# Reading a minibinder's interface with a spondin domain-containing protein

The surface this binder covered on its target, a spondin domain-containing protein from Marinobacter, consisted mostly of loops. Rich in glycine and proline, they offered exposed backbone, small hydrophobic patches and a few polar side chains. The 70-residue minibinder faced them mainly with its three strands.

Target sequence: MFFRKKMLLLLPLAALLAGCDSDNGTLLSSAREYRYQVTITNLTAGQPLSPAAVVLHSPSWQAFTLGDSASVALEKLAEGGDNSDFITAADADSNVLSAASGLGVIVPGASEQITASASVSSGDEVLMTWASMPVNTNDGLAAIGGVDLSDLAVGESTMFLAISYDAGTEANTESADTVPGPAASGLAEGFNAVRDDVRDAVYIHTGVVTQDDGLSTSTLGGRQRWDNPIASVRVERLQ

Starting binder: EVTVEAASTYLERLDDDELYLLVFIYDEQRGGVAPRAAIIPASYSEEEIEEVIQEVVDAEAEKKRRERRQ

Every structure here was computed, and every outcome came from comparing predicted interfaces, with nothing measured. Each variant was judged against the baseline, the best design up to that point.

## 1. A34S

A34S brought a gain in predicted affinity. On the binder's third strand, Ala34 had only grazed target Asp82, whereas serine hydrogen-bonded to target Ser84. Binder Arg30 gave up its own bond to Ser84, and binder Pro35 gained contact with target Gly80. A small hydroxyl seemed to suit this polar spot, and the variant became the baseline.

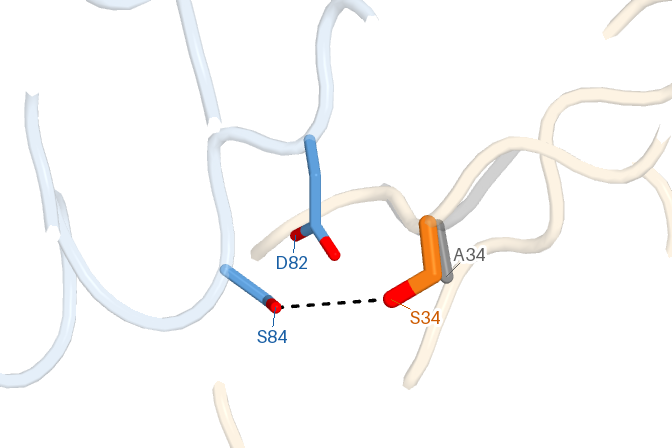
A34S beside target Asp82 and Ser84, with the old side chain gray, the new one orange and target residues blue. Only one of the repeated predictions is pictured each time, with dashes for its possible hydrogen bonds; some don't hold up in repeat predictions, and the text doesn't count them.

## 2. S34N

Built from that baseline, S34N was predicted to be a far weaker binder. Serine had bonded to target Ser84, but the asparagine variant could not be placed reliably on the target. Its larger amide may not have fitted where alanine and serine did. Ser34 stayed.

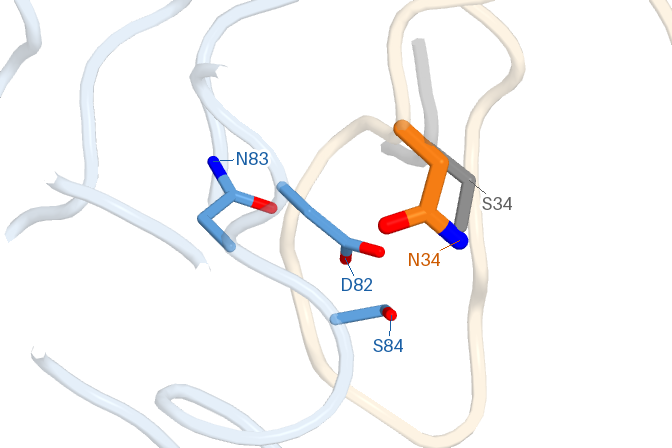
S34N laid onto the baseline's pose, with target Asp82, Asn83 and Ser84.

## 3. R30E

With R30E in place, predicted binding fell far below the baseline's. Binder Arg30, in a loop, had rested against target Ser84, formed a salt bridge with Asp85 and hydrogen-bonded to Thr88. No dependable complex emerged for glutamate, though repulsion from Asp85 was a plausible cause. Arginine was retained.

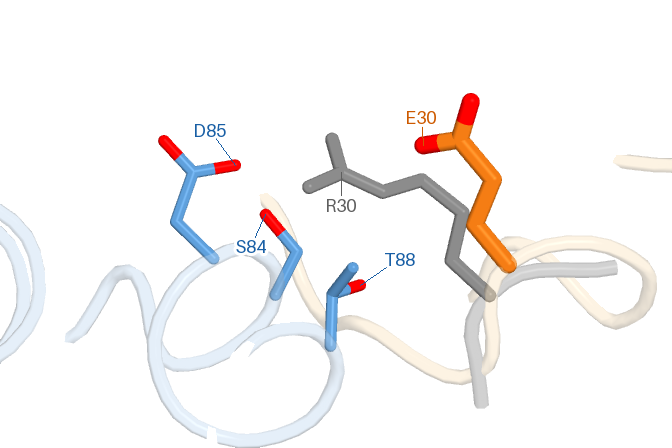
R30E laid onto the baseline's pose, with target Ser84, Asp85 and Thr88.

## 4. P35V

The modelled interaction of P35V lost much of the baseline's strength. Pro35, on the binder's third strand, had lain against target Gly80, Gly81 and Asp82, while valine left the binder's position uncertain. Proline's compact ring probably matched this stretch of target backbone better than a branched side chain, and it was kept.

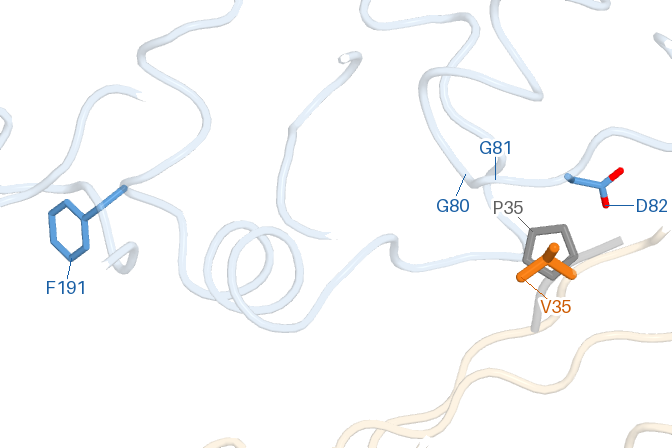
P35V with target Gly80, Gly81, Asp82 and Phe191.

## 5. E5R

Modelled with the target, E5R appeared to be a stronger binder. Glu5, on the binder's first strand, had made no consistent contact in the baseline, and arginine only brushed target Leu103. So light a touch hardly explained the gain, although a more positive binder might suit this acidic target. Arg5 joined Ser34 in the baseline.

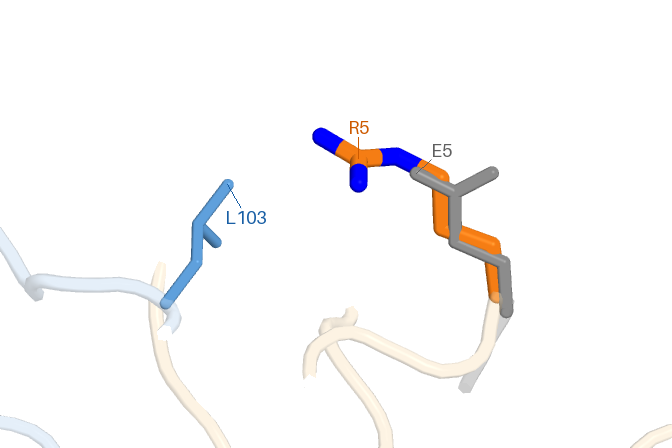
E5R with target Leu103.

## 6. Y20W/V33M

For Y20W/V33M, the prediction was weaker binding. On the binder's second strand, Tyr20 had hydrogen-bonded to the backbone of target Pro180 and touched Gly181 and Pro182. Tryptophan lay against target Val135 and Pro180 without that bond. On the third strand, Met33 kept valine's contacts with target Pro51 and Asn83 and reached Leu103, but lost the backbone pairing with Ser84.

Binder Ala7, Ser8 and Tyr26 all lost their contacts with Leu103, so methionine may have crowded them out. Neither mutation could be blamed alone, and neither was carried forward.

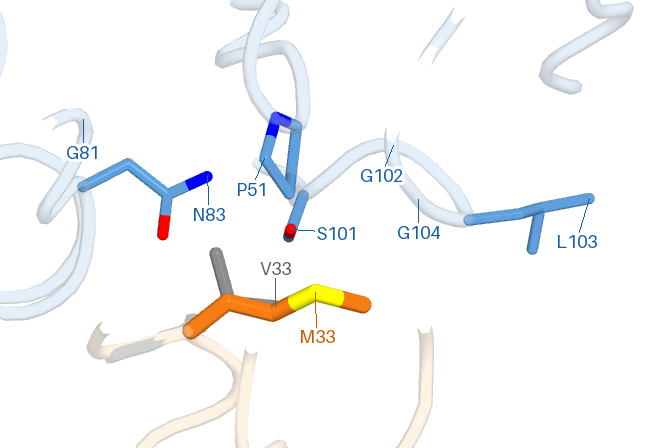
V33M with target residues including Pro51, Asn83 and Leu103.

## 7. E18R

E18R left predicted affinity about level. Neither glutamate nor arginine at this position on the binder's second strand engaged the target consistently, which probably explained why reversing the charge mattered so little. The baseline kept Glu18.

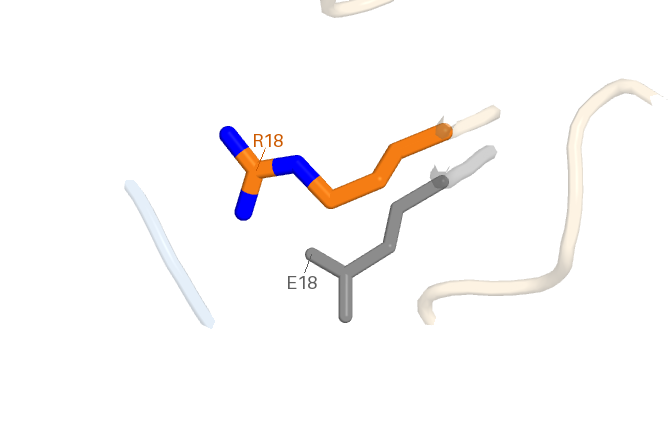
E18R, with no target residue close enough to be drawn.

## 8. A7S/V56L

A7S/V56L, made from the same baseline, was the stronger binder in the prediction. On the binder's first strand, Ala7 had leaned on target Leu103, and serine preserved that contact while adding a hydrogen bond to the leucine's backbone. Position 56, in the binder's helix, had no lasting target contact as either valine or leucine.

The new bond was the more visible explanation, but the mutations were not tested separately. Binder Arg30 also lost its contacts with target Ser84 and its salt bridge with Asp85, suggesting that the bridge was dispensable. Both mutations entered the baseline.

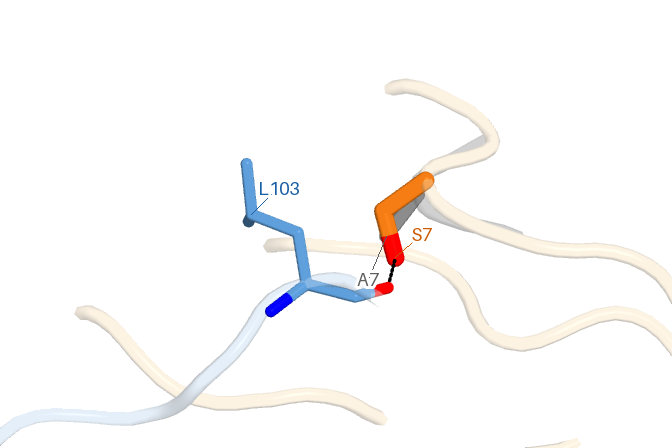
A7S with target Leu103.

## 9. E18R

When E18R was applied to the updated baseline, the two designs were about matched in predicted binding. Glu18 had stayed clear of the target, whereas Arg18 now met target Leu187, as did binder Ile39. These extra contacts apparently added little, and the mutation was left out.

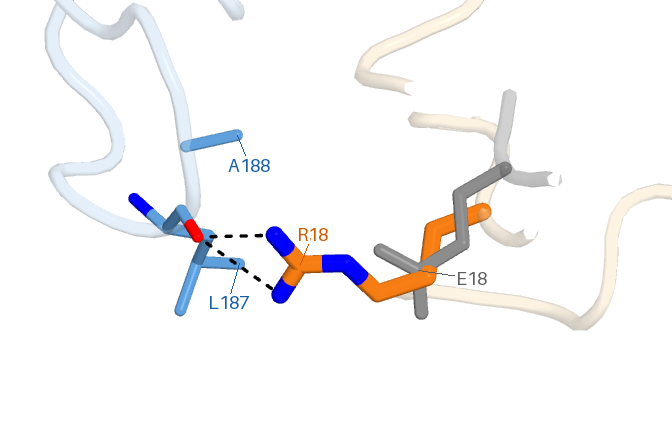
E18R with target Leu187 and Ala188.

## 10. D17G/E18R

The computed interaction of D17G/E18R lost strength against the baseline. Neither binder position 17, in a loop, nor position 18 held a stable target contact before or after, yet the binder shifted. Its Leu22 left target Val135, its Phe24 left Gly81, and its Val33 lost backbone pairing with Ser84. Binder Lys63 also approached the like charge of target Lys76.

Since E18R alone had been neutral, glycine's flexibility in combination with it may have unsettled the fit. The pair was dropped.

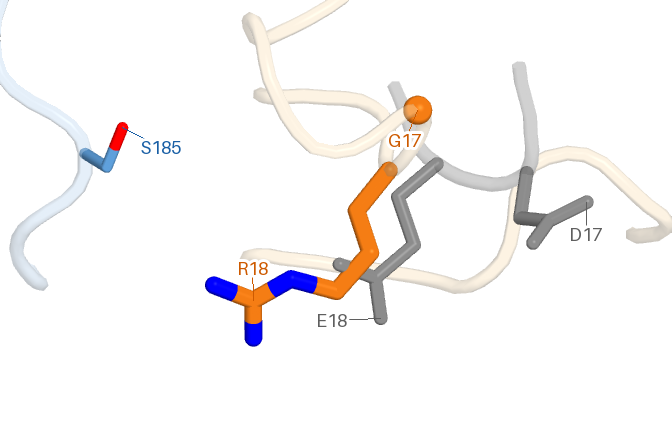
D17G/E18R with target Ser185.

## 11. E12L

In the modelled complex, E12L looked like a far weaker binder. Glu12, on the binder's first strand, had only skimmed target Asn136 and Pro182. Leucine made no steady contact, and binder Leu22 lost its hold on target Val135. This edge may prefer a polar residue, but the contacts did not account for so large a loss. Glu12 remained.

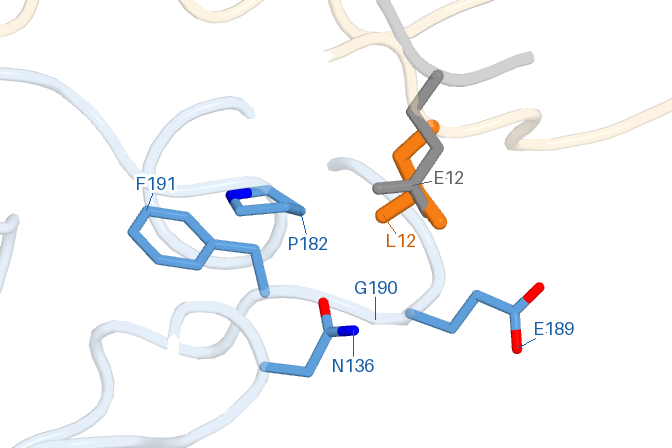
E12L with target Asn136, Pro182, Glu189, Gly190 and Phe191.

## 12. T9V/D17G

For T9V/D17G, the prediction was no real difference in binding. Binder positions 9, on the first strand, and 17 lacked consistent target contacts in both designs. Gly17 was therefore tolerated in this pairing, a caution against blaming it alone for the result of D17G/E18R. The baseline was unchanged.

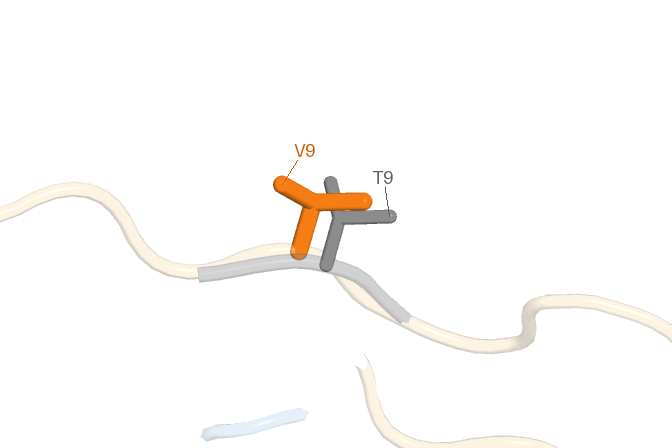
T9V, with no target residue near enough to be shown.

## 13. Y20F

Y20F gave roughly equal predicted affinity. Removing the hydroxyl from binder Tyr20 cost the hydrogen bond to the backbone of target Pro180, and contact with Val179 went too. The ring still lay against target Gly181 and Pro182, suggesting that this packing mattered more than the bond. The baseline retained tyrosine.

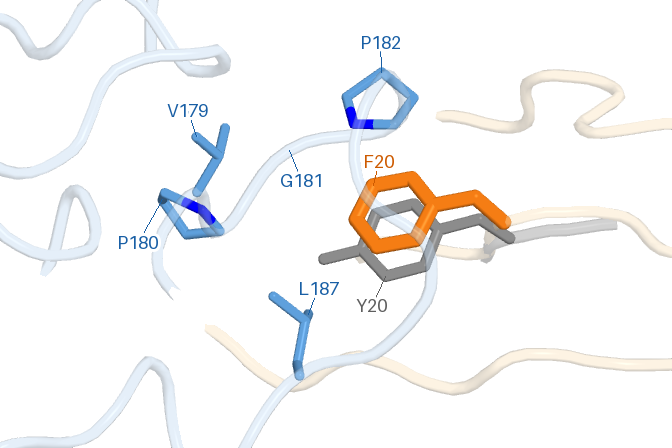
Y20F with target Val179, Pro180, Gly181, Pro182 and Leu187.

## 14. P35I

Built on the baseline, P35I was expected to bind far more weakly. Binder Pro35 had sat against target Gly80 and Asp82. Isoleucine touched target Gly81, Asp82, Leu187 and Ala188 and bonded to Asp82 through its backbone, but the binder moved. Its Ser8 lost target Gly104 and Val105, its Tyr10 lost Pro48, its Leu22 reached Leu187, and its Lys63 neared Lys76.

Local gains thus seemed to come at the expense of the first strand's grip. Like valine, isoleucine was a poor substitute for the ring, and Pro35 stayed.

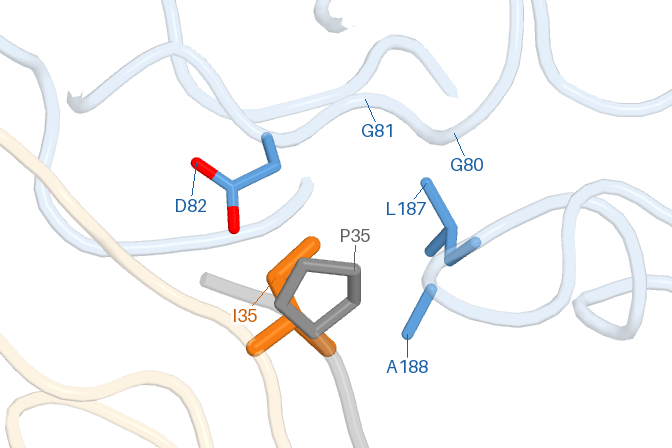
P35I with target Gly80, Gly81, Asp82, Leu187 and Ala188.

## 15. Y20T/G31P

With Y20T/G31P introduced, the baseline remained by far the better predicted binder. Binder Tyr20 had covered the target loop from Val179 to Pro182, and binder Gly31, on the third strand, had lightly touched target Ser84 and Ile87. The variant yielded no trustworthy arrangement. Threonine may have been too small to replace the ring, or proline may have distorted the strand, but the effects could not be separated. Neither mutation was kept.

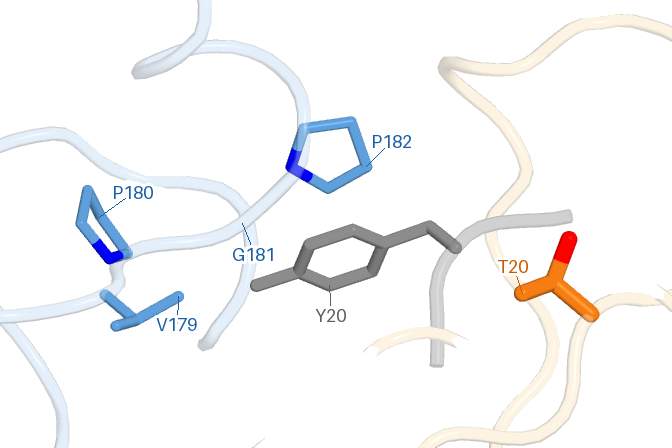
Y20T laid onto the baseline's pose, with target Val179, Pro180, Gly181 and Pro182.

## What this target wants from a binder

The best design was variant 8, which carried E5R/A7S/A34S/V56L and was predicted to bind far better than the start, with a confidently modelled interface.

Final binder: EVTVRASSTYLERLDDDELYLLVFIYDEQRGGVSPRAAIIPASYSEEEIEEVIQELVDAEAEKKRRERRQ

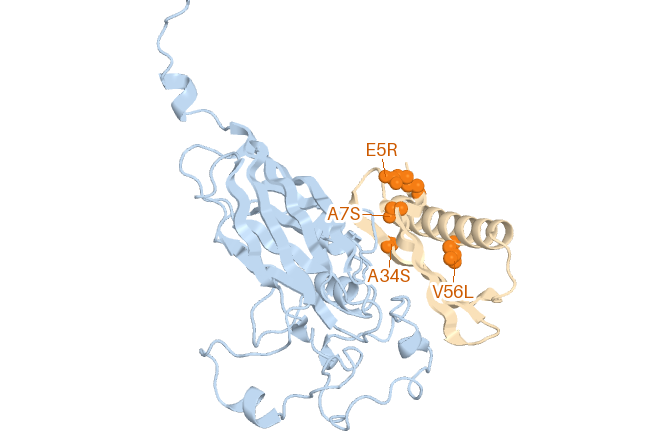
The final complex, with the target pale blue, the binder pale orange and side chains that differ from the start as orange spheres.

The predictions favored small hydroxyl side chains where the binder's strands met the target closely. Binder Ser34 bonded to target Asp82 and Ser84, while binder Ser7 and Ser8 bonded to the backbone of Leu103 and Val105, respectively. The predictions also favored proline at binder position 35, against target Gly80 and Asp82, and accepted tyrosine or phenylalanine at position 20, against Gly181 and Pro182.

Binder Val33 paired its backbone with target Asn83 and Ser84. Hydrophobic side chains completed the interface, with binder Tyr10 on target Pro48, Leu22 on Val135, Phe24 around Pro51 and Val105, Tyr26 on Leu103 and Ala37 on Val179, although these positions were never varied. At the binder's margins, the predictions preferred Arg5 and Glu12 for reasons the contacts left unclear.

They disfavored glutamate at binder position 30 near target Asp85, the bulkier asparagine at 34, branched replacements for Pro35 and leucine at 12. Y20W/V33M, D17G/E18R and Y20T/G31P were disfavored as pairs. Across the series, new contacts did not raise predicted affinity when the first strand lost its hold on the target's Leu103 to Val105 loop.